Client: The target is a bacterial nucleotidyltransferase, with this sequence: MPRDSRVYLEDILEATRKIASYTANLSKAAFLEDEKTFDAVVRNLEVIGEAVKKLPEDFRAQYPSMEWKKMAGLRDILIHEYFGLDSEIVWDIVKSKVPTLNQAVRAMLNQ

The starting minibinder is: MLERIKEILEEIRKEFREVSKEIAELLKEAKEAGDPQAIAVVEALMPVALDARDALVEAEELVERLERGEGGEEEEEEQ

The predicted pose of the binder on its target:
């Protein structure tokens, strides 16, 4: 595995771990009401998107089942969510996507 | 000392909440008017506003780390 790819995968792994920690044992309503936690989660989702953009294309091609384009576009999605267009999409990403991403990246880092 | 900084950060969060509400209202107005130039202007402001929120989050996290007795951020450490 190229060294640059490992660095970005480690950034993704750390961000998913932080998100899981921040949202542990929170209901959807509690998460949406906790402004500081919500903002911290959004920041870490942006970190994921930026790290994915920096992954080499030939590395991403090795994992075609991964939703690389969606992850790379996270900041654009989050900009609209931040201003109230769909306040629940962040929670859906946290519950349905982040755990799976964490497991997939861990597997990639272990080979 | 850290109490004063925390009070300032709370004021910034309050003001930023108001700015974010205003941006959201401007976007809705521009879309209802069907004005693509107004939409583009507001949408150019949105990523800048998100960057400001991220900076506030980083400052808030730093203060919490300093309260726990940890060193500064890795960016401040040279060796």
């Amino acid at each position: 595995m190229p060294r640059d790819s490992r660095v970005y995968l480690e950034d993704i792994l750390e961000a998913t771990r932080k998100i899981a920690s921040y949202t542990a044992n929170l209901s959807k309503a509690a998460f949406l009401e906790d402004e500081k936690t919500f903002d911290a989660v959004v920041r870490n989702l942006e970190v994921i998107g930026e790290a994915v953009k920096k992954l080499p294309e030939d590395f991403r091609a090795q994992y075609p089942s991964m939703e690389w384009k969606k992850m790379a576009g996270l900041r654009d999605i989050l900009i609209h969510e931040y201003f109230g267009l769909d306040s629940e999409i962040v929670w859906d990403i946290v519950k349905s996507k982040v755990p799976t991403l964490n497991q997939a990246v861990r597997a990639m880092l272990n080979q | 000392m850290l109490e004063r900084i925390k009070e300032i950060l709370e004021e910034i969060r309050k003001e930023f909440r108001e700015v974010s509400k205003e941006i959201a209202e401007l976007l809705k107005e521009a879309k209802e008017a069907g004005d693509p130039q107004a939409i583009a202007v507001v949408e150019a402001l949105m990523p800048v506003a998100l960057d400001a929120r991220d900076a506030l989050v980083e400052a808030e996290e730093l203060v919490e780390r300093l309260e726990r007795g940890e060193g500064g951020e890795e960016e401040e450490e040279e060796q």

Consultant: All structures and binding changes here are predictions from a computational model, not measurements.

Client: The first step is R53→E + V57→M, in the binder's second helix. R53 forms a salt bridge with target D39 and touches V42 and Y82, while V57 rests against target D39, A40 and R43. Does this strengthen the binder's hold?

Consultant: No, predicted binding gets far weaker, and no reliable bound arrangement emerges. Placing a negative charge beside target D39 is a plausible cause, though the methionine may contribute. The starting design stays.

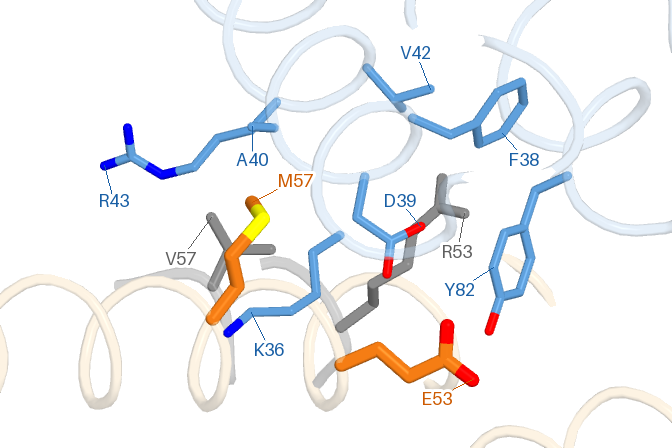
R53→E + V57→M laid onto the earlier pose near target D39, R43 and Y82, with old side chains gray, new ones orange and target residues blue. Here and below, any dashes link polar atoms that lie close in one sampled model; a bond that most other predictions lack is treated as absent in the text.

Client: In the same helix, P47 touches target I79 and makes a backbone hydrogen bond to R75. Binder L50 lies against target E46, R75 and I79. Describe how P47→N + L50→W binds compared with the start.

Consultant: It is predicted to bind more tightly and becomes the best design so far. N47 hydrogen-bonds to target R75. W50 keeps leucine's partners, adds target V42, L78 and Y82, and hydrogen-bonds to E46. Its broad ring and polar NH probably suit this partly greasy, partly charged patch, although neither substitution is tested alone.

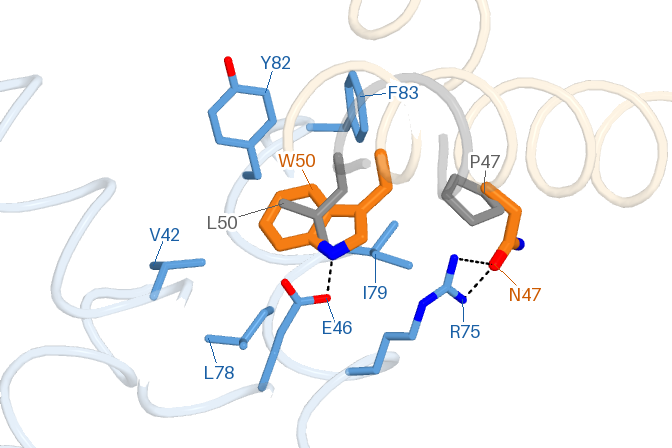
P47→N + L50→W beside target V42, E46, R75, L78, I79 and Y82.

Client: Next is E15→A + W50→L + D51→T. Binder E15 has no steady target contact, W50 covers that patch, and D51 pairs with target R75. Should this be considered a downgrade?

Consultant: Yes, a predicted downgrade, so it is dropped. L50 reaches only target I79, Y82 and F83, while A15 and T51 make no lasting contact. Binder N47 also loses its bond to target R75. Giving up both the ring and these polar links probably accounts for it.

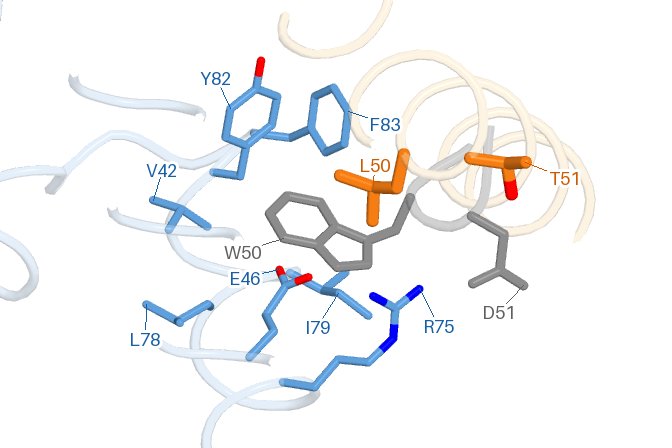
W50→L + D51→T near target E46, R75, I79 and Y82.

Client: Binder I23, in the first helix, touches target F83, and binder D54 sits near the similarly charged target E46. Sort I23→L + D54→E into stronger binder, weaker binder or no change.

Consultant: Weaker binder, by prediction, and it is not kept. L23 still touches target F83, and E54 still faces target E46, so the contacts do not explain the decline.

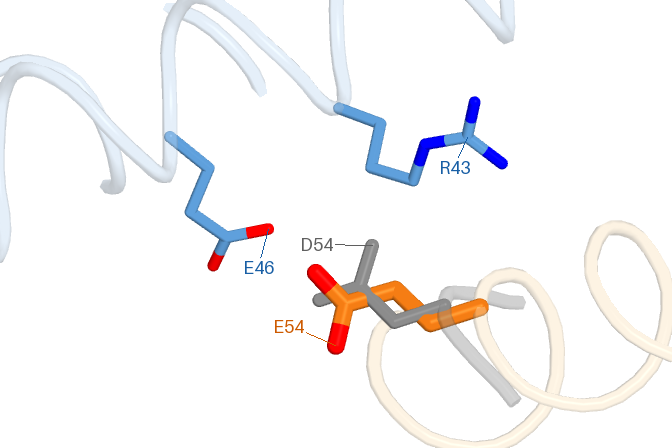
D54→E beside target R43 and E46.

Client: Suppose R53→V + E64→Y were present, replacing the binder's salt bridges to target D39 and K36, respectively. Would this be a poorer binder?

Consultant: Yes, a far poorer one in the model, with no convincing placement on the target. It is discarded. Losing both charge pairs is the likely cause, but their shares cannot be separated.

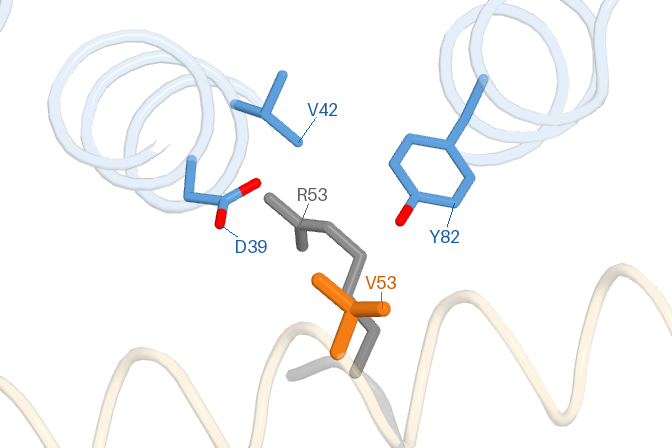
R53→V laid onto the earlier pose, with target D39, V42 and Y82.

Client: Binder S20, in the first helix, only grazes target Y82 and F83. Would S20→D be a gain or a loss?

Consultant: A predicted loss, so serine stays. D20 actually packs against both rings and hydrogen-bonds to target Y82, but binder R53 loses a hydrogen bond to the backbone of target D39. Drawing a charged group out of water against aromatic rings may cost more than the new contacts return.

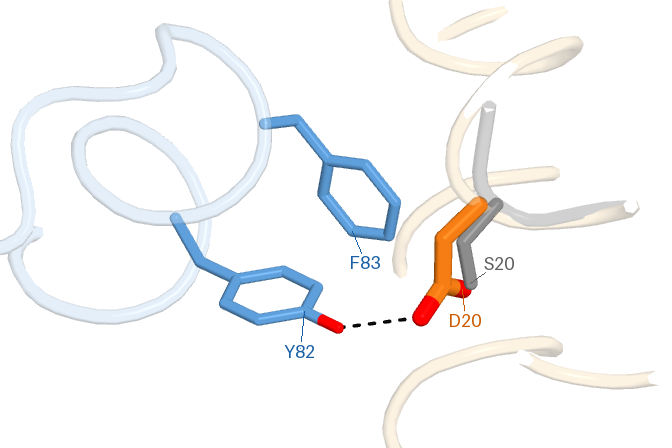
S20→D beside target Y82 and F83.

Client: Binder W50 covers the patch around target I79, while R53 and V57 both meet target D39. Does W50→K + R53→W + V57→H strengthen the hold?

Consultant: No, computed binding gets far weaker, and the variant is dropped. There is no trustworthy pose to read contacts from. It plausibly mismatches both sites, putting a charge on the largely nonpolar patch and a bulky ring by target D39.

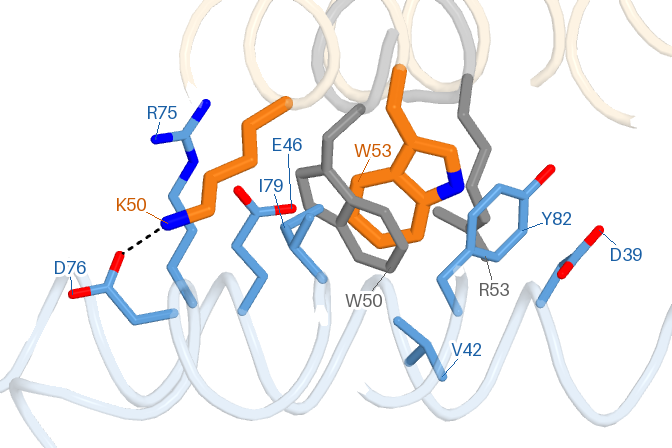
W50→K + R53→W with target D39, E46, R75, I79 and Y82.

Client: Binder D51 and E58 form salt bridges with target R75 and R43, respectively, and W50 hydrogen-bonds to target E46. How does W50→L + D51→S + E58→K compare with the best design so far?

Consultant: It is expected to bind more weakly and is set aside. L50 lacks the hydrogen bond, S51 has no steady partner, and K58 brings a positive charge next to target R43. Any of these could contribute.

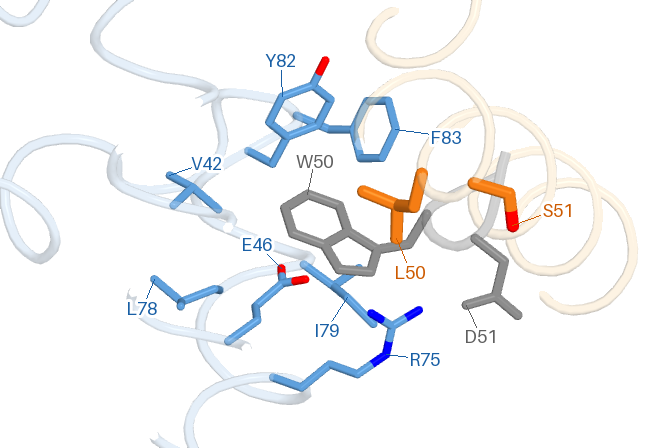
W50→L + D51→S near target E46, R75, I79 and F83.

Client: D54→N removes the binder's negative charge close to target E46. Is that a downgrade?

Consultant: No, essentially a lateral move in the prediction, and D54 stays. N54 hydrogen-bonds to target E46, which looks more comfortable, but the result suggests that the original repulsion costs little.

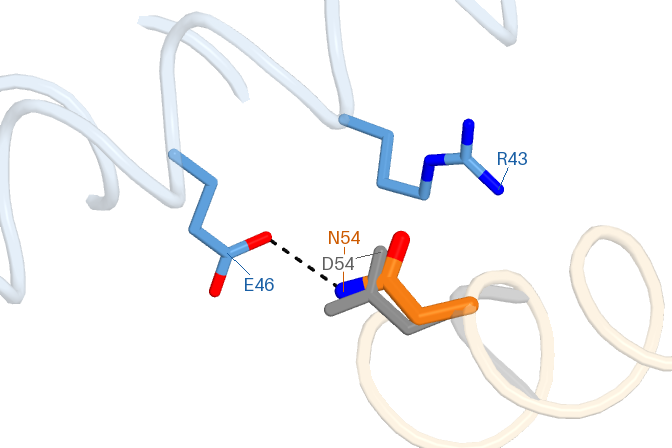
D54→N beside target R43 and E46.

Client: Binder E61, farther along the second helix, just brushes target A40. Where does E61→Y belong: stronger, weaker or no change?

Consultant: No change in predicted binding, so E61 remains. The tyrosine finds no steady partner, which probably leaves its ring with little to add.

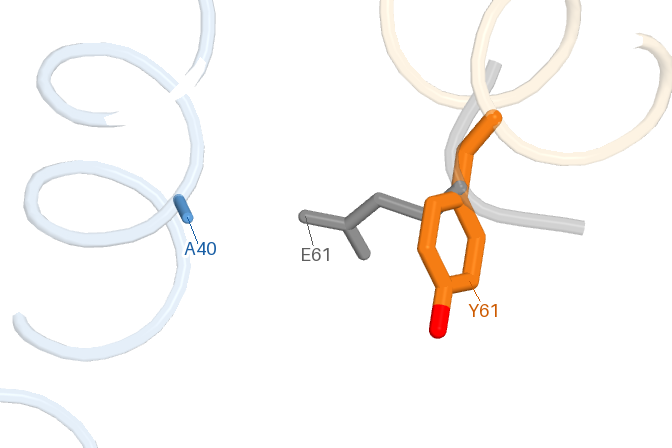
E61→Y near target A40.

Client: Binder F16 leans on target Y82, while A24 and A49 lightly touch target F83. With F16→A + A24→L + A49→S, would the binder be poorer?

Consultant: Yes, the model makes it poorer, and it is not carried forward. A16 loses target Y82, L24 reaches target L85, and S49 still only skims target F83. Binder E43 also loses a hydrogen bond to target H80. Less favorable packing around these rings may be responsible, but no single substitution can be blamed.

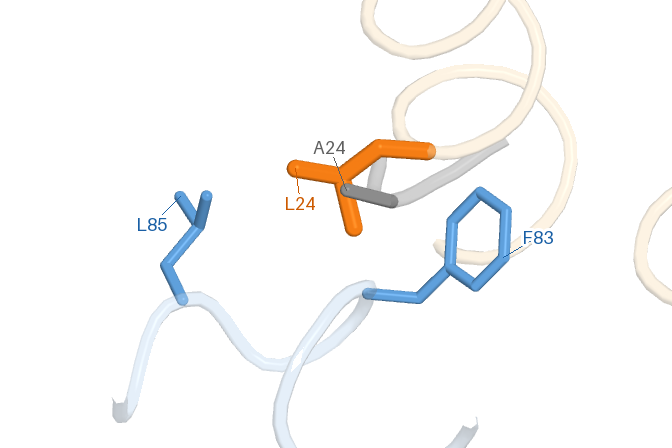
A24→L beside target F83 and L85.

Client: Binder F16 contacts target Y82, L27 in the same helix scarcely reaches target F83, and E58 pairs with target R43. Would F16→Q + L27→F + E58→D be a gain or a loss?

Consultant: A predicted gain, making this the best design so far. F27 packs against target H80 and F83, D58 keeps the salt bridge, and Q16 has no steady contact. Binder E10 and R13 also engage target K36. The added aromatic packing is a plausible reason, though the substitutions come together. F16 appears dispensable in this combination.

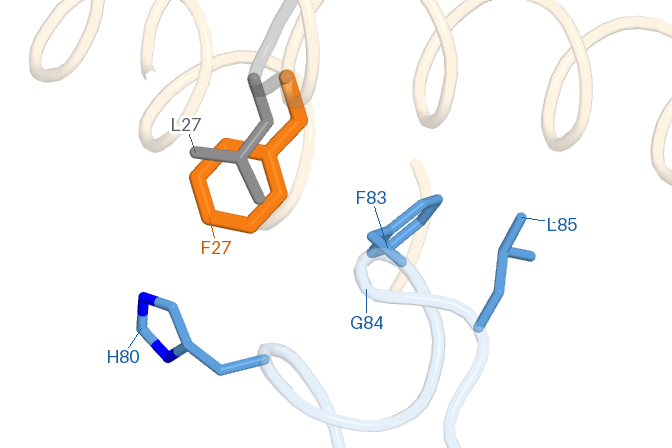
L27→F beside target H80, F83, G84 and L85.

Client: Binder V57 now sits against target D39 and R43. Does V57→E strengthen binding?

Consultant: No, modelled binding gets far weaker, so valine stays. E57 forms a salt bridge with target R43 but also lies near the negative D39. Binder E10 and R13 lose their bridges to target K36 and E35, respectively. The new pairing apparently cannot offset that disruption.

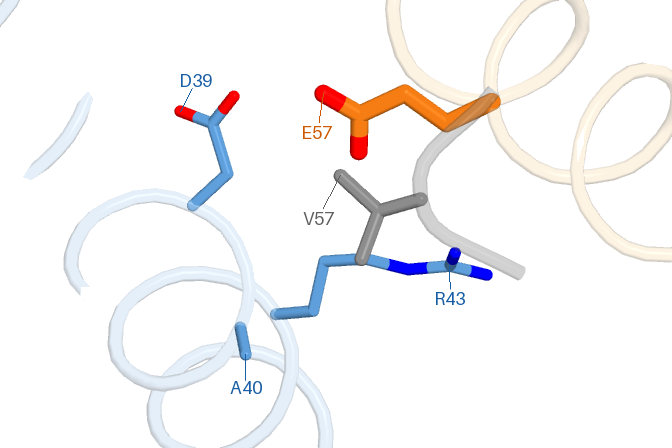
V57→E among target D39, A40 and R43.

Client: Describe how V57→K, putting the opposite charge by target D39 and R43, compares with the best design so far.

Consultant: It is predicted to bind far more weakly and is also dropped. K57 hardly reaches target R43, and the same first-helix bridges disappear. Since both charges fare badly, this spot probably favors a compact, uncharged side chain.

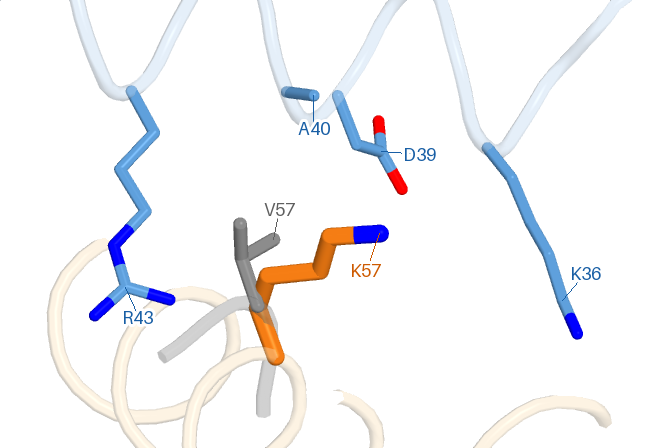
V57→K with target K36, D39, A40 and R43.

Client: Binder W50 spans target V42, E46, R75, L78, I79 and Y82. Should W50→H count as a downgrade?

Consultant: No, the prediction is essentially a lateral move, and W50 is retained. H50 touches only target E46 and I79 but preserves the hydrogen bond to E46. A ring that can make this bond may matter more than sheer size, though new contacts elsewhere could be compensating.

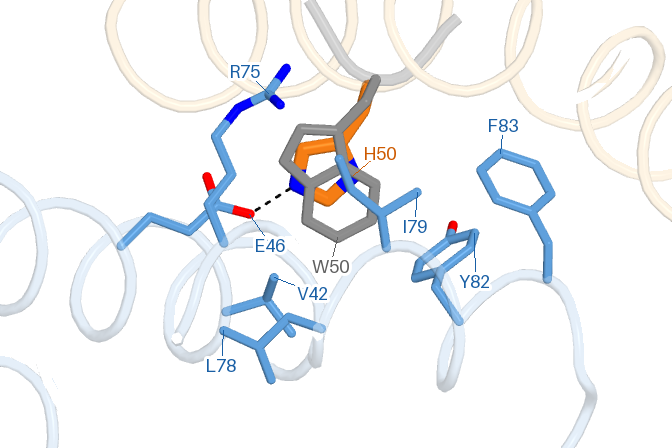
W50→H with target V42, E46, I79 and Y82.

Client: Binder M46 lies against target I79 and F83, W50 bonds to target E46, and E61 now pairs with target K18. Sort M46→W + W50→R + E61→Q into stronger, weaker or unchanged.

Consultant: Far weaker, as computed, so it is discarded. W46 meets target R75 and I79, R50 loses the ring's contacts and sits near the positive target R75, and Q61 gives up the salt bridge. Both binder positions 27 and 46 lose target F83. Repulsion and disturbed packing probably combine.

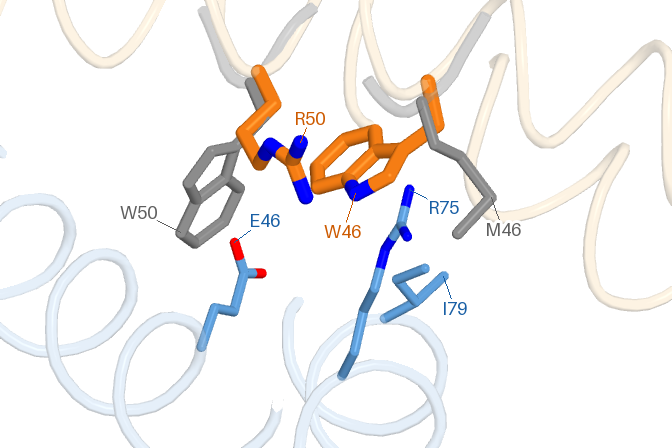
M46→W + W50→R near target E46, R75 and I79, with the old binder laid onto the new pose.

Client: Binder R53 holds a salt bridge to target D39. Suppose R53→K were present. Would the binder become poorer?

Consultant: No, it is predicted to be better, and the substitution is kept. K53 packs against target D39 and Y82, though without a clear salt bridge. Binder A49 and V57 gain contact with target F83 and A40, respectively. The slimmer lysine may let the helix settle more snugly while keeping a positive charge near target D39.

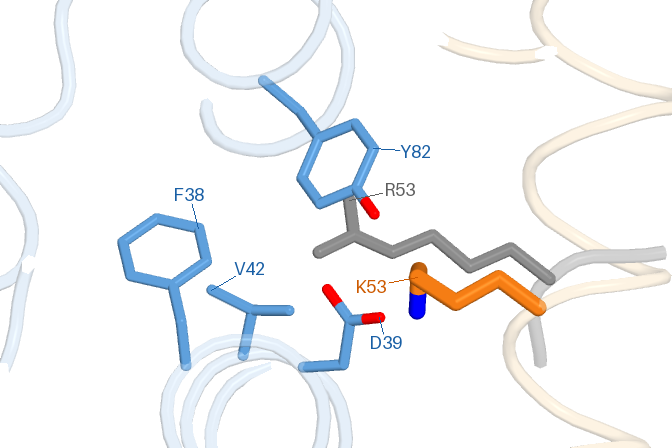
R53→K beside target F38, D39, V42 and Y82.

Client: Which design is best overall?

Consultant: The one carrying F16→Q + L27→F + P47→N + L50→W + R53→K + E58→D, predicted to bind far better than the start. Its interface is modelled with confidence, and Q16 now hydrogen-bonds to target Y82.

Its sequence is: MLERIKEILEEIRKEQREVSKEIAELFKEAKEAGDPQAIAVVEALMNVAWDAKDALVDAEELVERLERGEGGEEEEEEQ

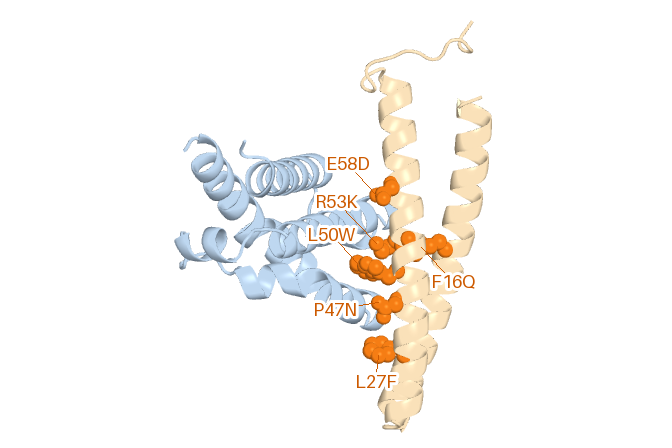
The whole final complex, with the target pale blue, the binder pale orange and side chains that differ from the start as orange spheres.

Client: What does this target want from a binder?

Consultant: The predictions favor an interface centered on binder positions 50, 53 and 57. Position 50 suits a ring that hydrogen-bonds to target E46, either tryptophan or histidine. Position 53 suits a positive side chain near target D39, with lysine ahead of arginine. Position 57 does best with compact, nonpolar valine.

Around that center, the favored design covers target F83 with binder I23, A24, F27, M46 and A49. Binder N47 and D51 engage target R75, while acidic D58 and E64 pair with target R43 and K36, although their individual contributions are not isolated.

The predictions argue against long charged side chains at binder position 57 and aspartate at 20. Less directly, since the evidence comes from combined substitutions, they disfavor adding a positive charge at 50 or removing the one at 53. An extra hydrogen bond or salt bridge does not by itself improve predicted binding, so each is best judged alongside the contacts it displaces.